Researcher: The target is the DsbD N-terminal domain-containing thiol:disulfide interchange protein from Chitinophagaceae, or possibly one domain of it: MKRLLTALALFALPILASAQIENPVKWSFTAKKVDATTYEVHATATIEKGWHLYAQEAGEGPEPTSFKFTKNPLATLQGKVEEVGKLHKSFDKNFNSELKYYENNVDFVQKVTVKGKAATKVKGTVTFMVCDDHQCLPPKDIDFAVSVGGK

The starting design is a minibinder of 63 residues: GPPISPARLERLMAAPESEEAQRELLEYIKRFRREHRRSPPSEAEARRFERVKRIFYGSPRRQ

This is the structural model for those sequences.
């Protein structure tokens, strides 16, 4: 009877502790109504002090920020993704190049035109890359879904 | 310079840690982006590019 307890003690492998990944960027995805049929989808990056996030036109070397939107016939994309923030341009030691990036925060804004009266989802993926003065993290993808329309 | 051969690319990706491998993989990435600025790659080319990026950006850099 005393030997039955030994089989239960071998399961305690700490799985989660070894999976911690540094994450210096927090993303928020929202929609704002502009007029009767037009919404702005806002992908807002909040960037930890000492880190920078590359622009969509970043220069040579890093993974630039990019957006892929799932096709939705009820929500037509208008124009390109605009950047709202303080754009920095400086030498980046990690890539030995002059690069364009944001610090602190940046807002990526996509206008969409909504068909009909019902709410629909604008879905997509943002791919981005961040570095500090000494290291870069691998590029990361964040999936998003934002409701537009219906109001 | 000339494009990296497929065989050399696979060797670089298998041993990416050397300074030479890091330079060549970065140059591959830069060339790929220049060539596809206005012309999307095929799915096969895109998958290969994603593999190269994972190897290069995931490799140790100067410490």

Which part of the target are we considering?

Modeller: The site is mostly loops. One target stretch, E60 to P64, has two acidic side chains flanking a glycine and a proline. Another, around D92 to S97, includes the aromatic F95. A third, from M129 to P139, mixes polar and nonpolar residues. All structures and binding effects here are computed predictions, not measurements. The starting binder cannot be placed reliably on the target, so its contacts are unknown. It is our first reference, meaning the best design so far, on which each variant is built.

Researcher: Q63V replaces the binder's last residue with a small, branched hydrophobic one. Is that bad news for binding?

Modeller: It is predicted to be neither good nor bad, so the reference stays. V63 makes no lasting contact with the target, which may be why losing the amide matters little.

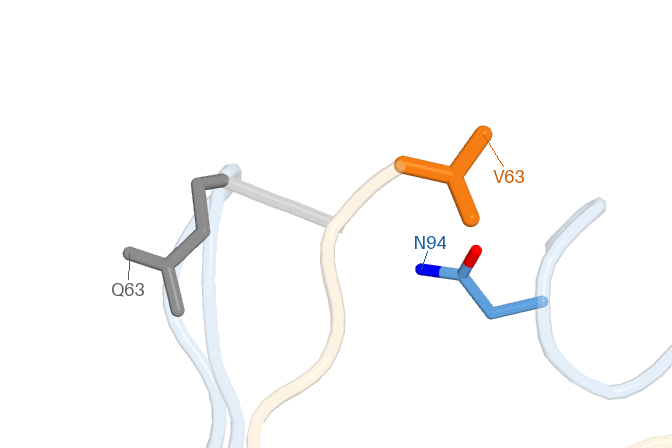
Q63V, with the old side chain in gray, the new one in orange and target N94 in blue. In every panel, a dashed line is a polar contact in that particular model; only those that persist from model to model count as bonds in the text.

Researcher: Does P3A, in the binder's opening loop, sacrifice binding strength?

Modeller: P3 has no known partner, and predicted strength is preserved. Alanine should loosen the backbone, but the binder's placement remains uncertain, and the edit is not kept.

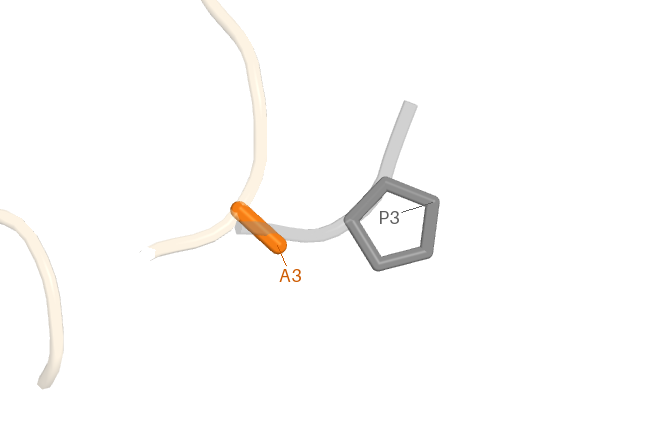
P3A, with no target residue near enough to draw.

Researcher: Y57Q exchanges an aromatic ring in binder helix 3 for a flexible amide. Does the binder attach better?

Modeller: I cannot assign contacts to Y57 here, but the variant is predicted to attach less well. Q57 cannot be placed either, so I can only infer that tyrosine offers something glutamine lacks.

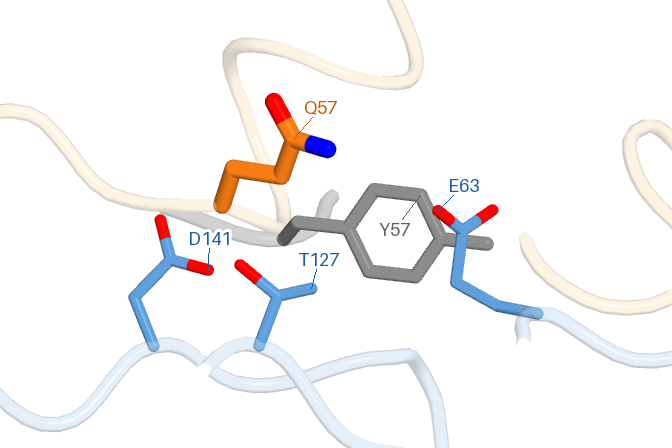
Y57Q with target E63, T127 and D141.

Researcher: Y57G removes that side chain altogether. Is it worth synthesizing for tighter binding?

Modeller: No, it is predicted to bind worse, with no dependable binding mode. Glycine gives up packing surface and tends to destabilize helices, and either could contribute.

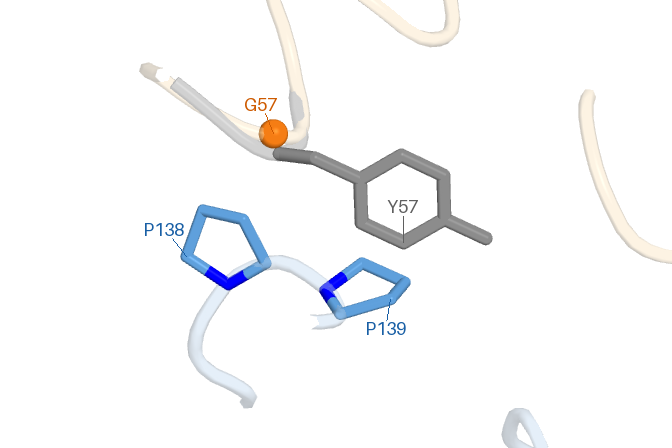
Y57G with target P138 and P139.

Researcher: Y57T keeps a hydroxyl at that position. Is it correct to say it outperforms the reference?

Modeller: No, it underperforms in the predictions. Its contacts are unresolved, but a hydroxyl on a short, branched side chain seems no substitute for tyrosine.

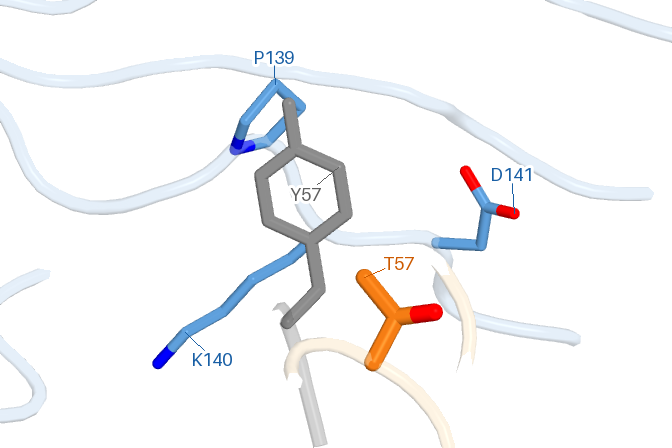
Y57T with target P139, K140 and D141.

Researcher: Suppose the reference acquires K30R and R33Y in helix 2, plus R61M in the tail loop. Which way does binding move?

Modeller: None of the old residues has an identifiable partner. Predicted binding moves downward. The variant has no trustworthy placement, and I cannot single out one of the three edits.

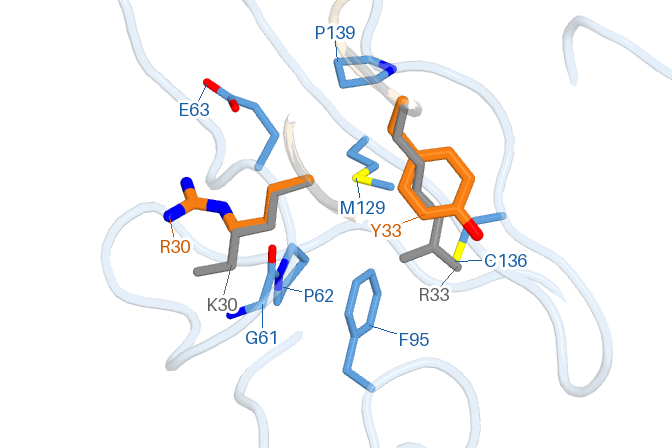
R33Y and K30R with target G61, P62, E63 and F95.

Researcher: R33K alone keeps the positive charge at one of those binder positions. Is it bad news?

Modeller: Yes, predicted binding weakens. There are no reliable contacts to explain it, though arginine's reach or its forked hydrogen-bonding group may matter beyond the charge.

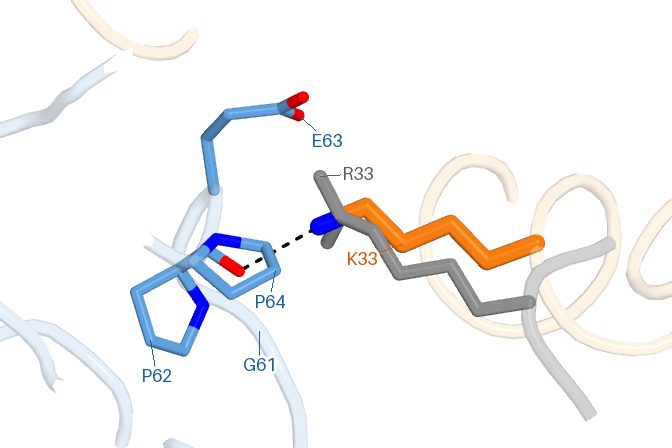
R33K with target G61, P62, E63 and P64.

Researcher: Does Y57E, which puts an acid in place of the helix 3 tyrosine, sacrifice strength?

Modeller: Yes, modelled strength is sacrificed. The geometry is still uncertain, but four different replacements doing worse suggests that the problem is losing tyrosine.

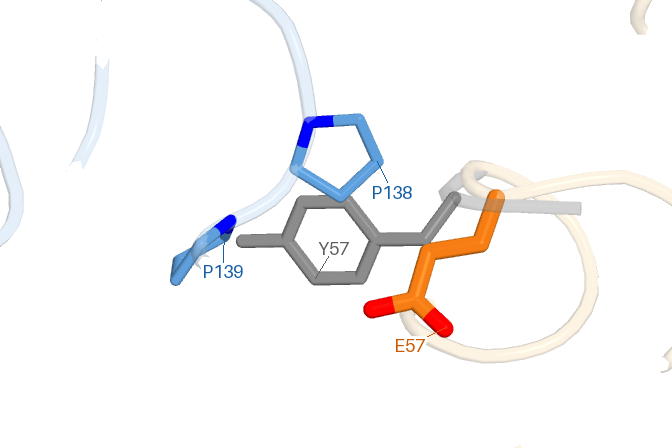
Y57E with target P138 and P139.

Researcher: K30Y adds an aromatic ring to binder helix 2. Does it attach better than before?

Modeller: What K30 touches is unknown at this stage, and the variant is expected to attach less well. Losing a flexible, charged amine may be the cost, but no dependable contacts confirm that.

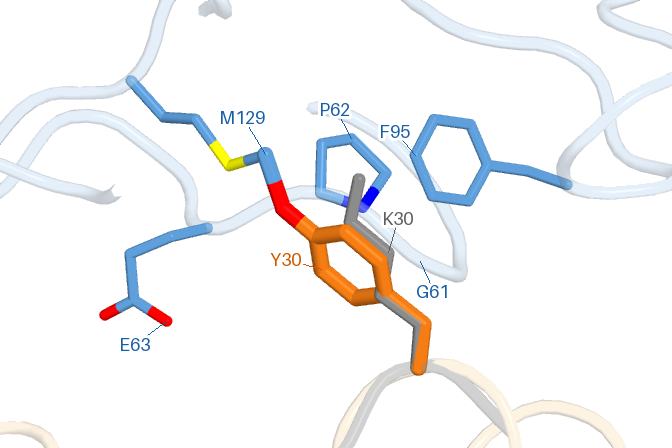
K30Y with target G61, P62, E63, F95 and M129.

Researcher: Is a variant with L26Q and R34P in helix 2 and K53R in helix 3 worth synthesizing?

Modeller: The old residues' partners are again undefined. It is predicted to bind worse, so no, and the starting design remains the reference. Proline could disrupt helix 2, but the edits come together and the variant's position is unsettled.

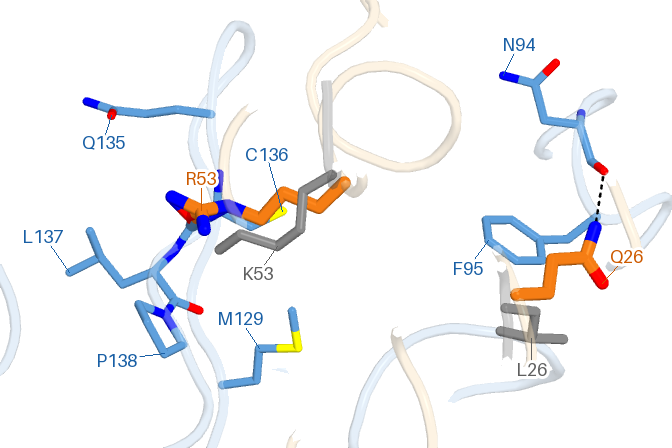
K53R and L26Q with target N94, F95, M129 and Q135 to P138.

Researcher: P60L puts leucine in the binder's tail loop. Is it correct to say it outperforms the reference?

Modeller: P60 has no assignable contact. Yes, the variant outperforms by a large predicted margin and becomes the reference. The binder now has a well-defined position, with L60 resting against target F95. Leucine probably covers that aromatic ring better than proline can, and it may also free the tail's backbone.

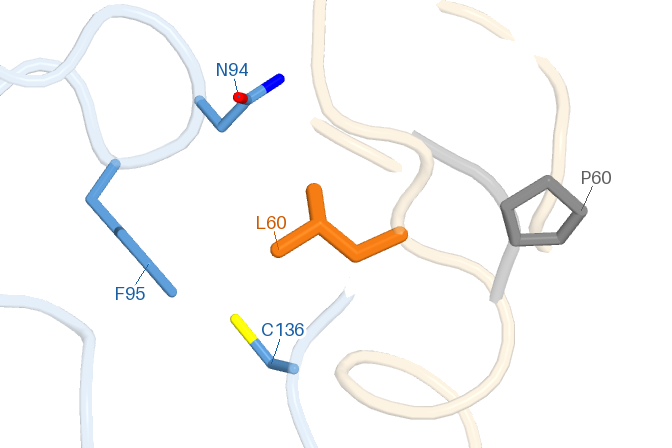
P60L with target N94, F95 and C136.

Researcher: If this reference, carrying L60, acquires Y57S, which way does binding move?

Modeller: Binder Y57 now hydrogen-bonds to the backbone of target G61 and E63, and nestles against G61, P62, F95, M129 and P139. With serine, predicted binding moves sharply downward and the defined placement is lost. Serine is probably too short to fill that space or reach the same backbone atoms.

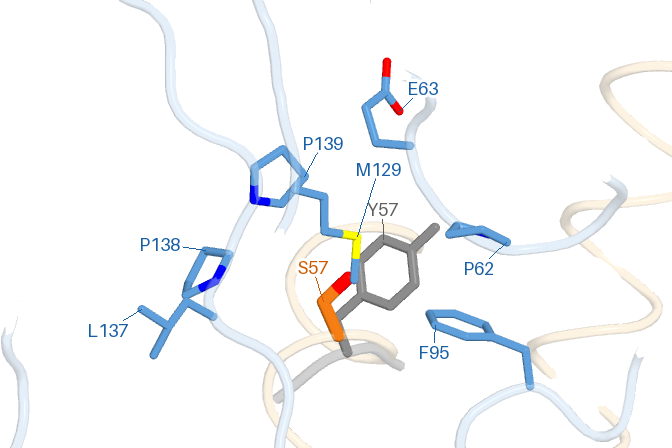
Y57S with target P62, E63, F95, M129 and P139.

Researcher: Is the combination of R33L, K53E and Y57F bad news?

Modeller: Binder R33 and K53 both form salt bridges with target E63, and R33 also hydrogen-bonds to the backbone of G61 and P62. Y57 has the contacts just described. The predictions say it is very bad news, with no reliable complex left. Leucine cannot make arginine's polar bonds, E53 may repel target E63, and phenylalanine lacks the hydroxyl. Any of these could contribute, so the hydroxyl's own value is not isolated.

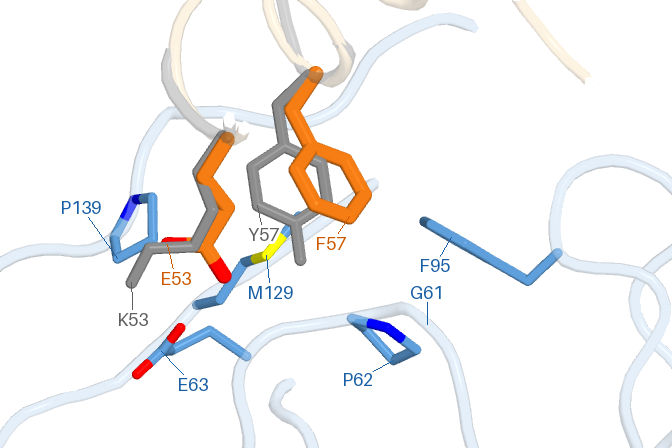
Y57F and K53E with target G61, P62, E63, F95, M129 and P139.

Researcher: Does K53R alone, at that salt bridge to target E63, sacrifice strength?

Modeller: Yes, computed strength falls. R53 keeps the bridge and also lies against E63, but elsewhere binder K30 loses its hydrogen bond to target S97. The bulkier arginine may shift the binder, so a local gain in contact can carry a cost across the interface.

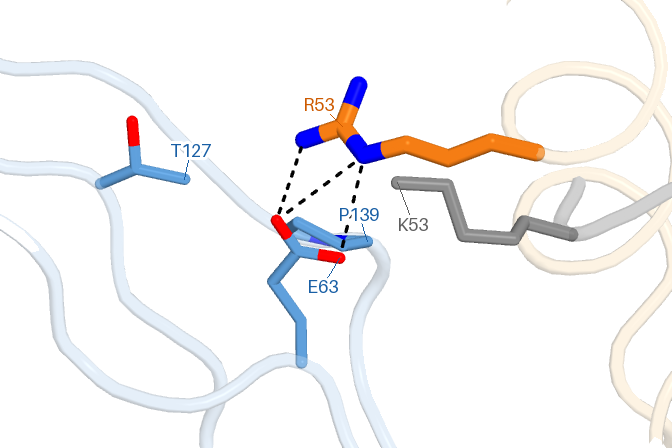
K53R with target E63, T127 and P139.

Researcher: With L60 in place, does the binder attach better after Q63V?

Modeller: Binder Q63 only grazes target K93. Predicted attachment is about as before, so the edit is not kept. V63 just brushes target H134, and binder K30 stops leaning on target G61. The tail's tip seems to contribute little with either residue.

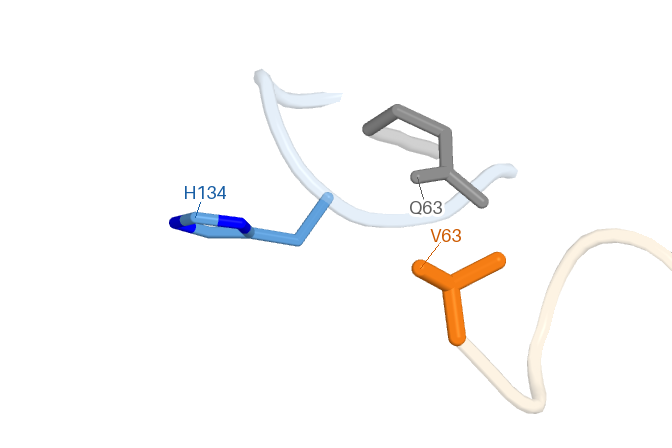
Q63V with target H134.

Researcher: Is a variant combining L26D, Y57H and R62M worth synthesizing for tighter binding?

Modeller: Binder L26 sits against target F95, while Y57 has its backbone bonds and nonpolar neighbours. In the tail, R62 forms a salt bridge with target D92, hydrogen-bonds to the D132 backbone and lies along D133, H134 and Q135. No, the variant is predicted to bind far worse and can no longer be placed with confidence. It puts a charge beside F95, shrinks the ring at 57 and removes D92's partner, and I cannot divide the blame among them.

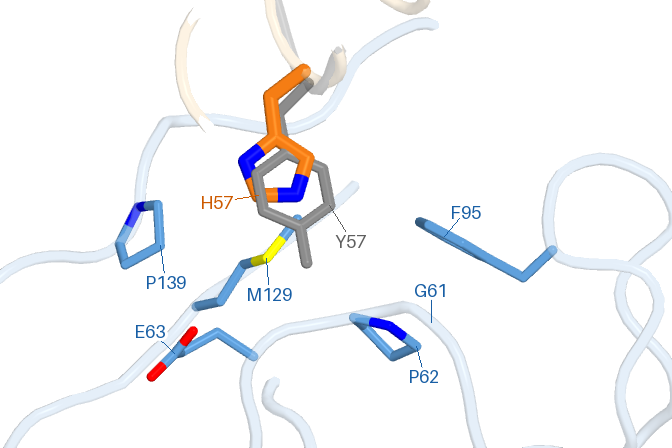
Y57H with target G61, P62, E63, F95, M129 and P139.

Researcher: Is it correct to say that P3A, made on the L60 design, outperforms the reference?

Modeller: Binder P3 has no persistent contact with the target. Yes, the variant outperforms in the predictions and becomes the reference. A3 has no such contact either, so the interface does not explain the gain. The same edit is neutral on the starting design, so its effect appears to depend on the rest of the sequence.

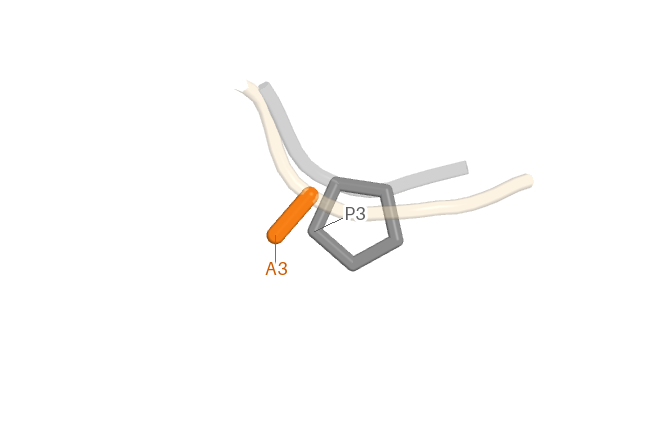
P3A, with no target residue close enough to show.

Researcher: Suppose the reference, now with A3 and L60, acquires G58P at the end of helix 3 and R61M and Q63V in the tail. Which way does binding move?

Modeller: None of the three old residues touches the target consistently. Predicted binding moves upward, and all three edits are carried forward. P58 rests against target P138, the M61 backbone hydrogen-bonds to target N94, and V63 only skims N94. Proline may add a small nonpolar contact and steer the tail, while a backbone bond does not require methionine specifically. No single edit can take the credit.

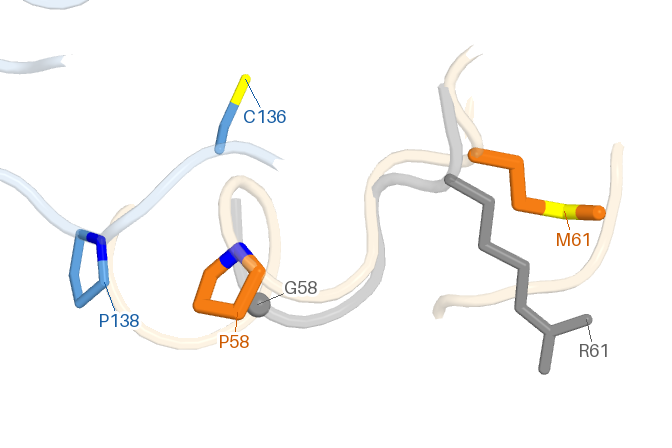
R61M and G58P with target C136 and P138.

Researcher: Y57L puts an aliphatic hydrophobic residue in helix 3 of that reference. Is it bad news?

Modeller: Binder Y57 still bonds to the backbone of target G61 and E63 and fits among G61, P62, F95, M129 and P139. Yes, the predicted loss is large, and the binding mode becomes uncertain. Hydrophobicity alone seems insufficient, as leucine has neither the flat ring nor the hydroxyl.

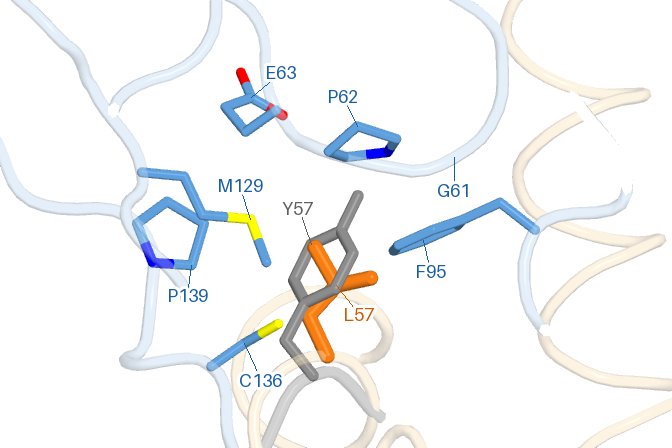
Y57L with target G61, P62, E63, F95, M129 and P139.

Researcher: Which design is best overall?

Modeller: The one carrying P3A, G58P, P60L, R61M and Q63V. It is predicted to bind far better than the start, with a confidently modelled interface. Its sequence is: GPAISPARLERLMAAPESEEAQRELLEYIKRFRREHRRSPPSEAEARRFERVKRIFYPSLMRV

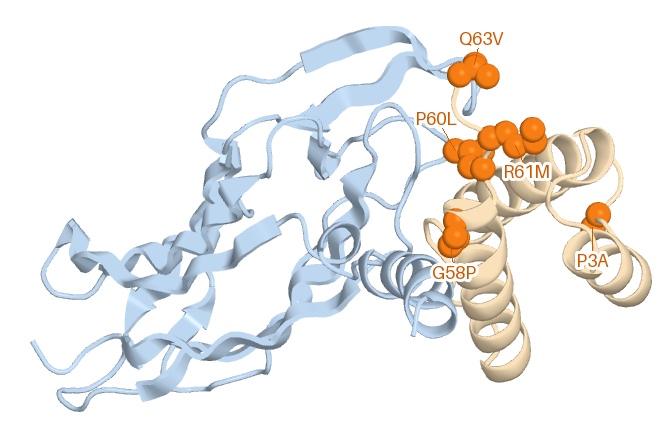
The final complex, with the target in pale blue, the binder in pale orange and side chains that differ from the start as orange spheres.

Researcher: What does this target want from a binder?

Modeller: The predictions favor tyrosine at binder position 57, where one side chain combines nonpolar packing with hydrogen bonds to the backbone of target G61 and E63. They also favor hydrophobic cover for target F95, supplied by binder L26 and L60. Leucine at 60 gives the one large predicted gain.

Around that core, the favored design pairs positive side chains with the target's acids: binder R33 and K53 with E63, R34 with E60, and R62 with D92. Binder K30 adds hydrogen bonds to target S97 and the F95 backbone, while P58 and the M61 backbone extend the interface to target P138 and N94. Positions 26, 34, 58, 61 and 62 change only in combinations, so their individual needs are less certain.

The predictions argue against replacing Y57, whether with a small, polar, acidic or aliphatic residue, and against tyrosine at 30. More tentatively, they discourage acids facing target E63 or F95. Even swaps that preserve charge can cost predicted binding, so they favor keeping arginine at 33 and lysine at 53.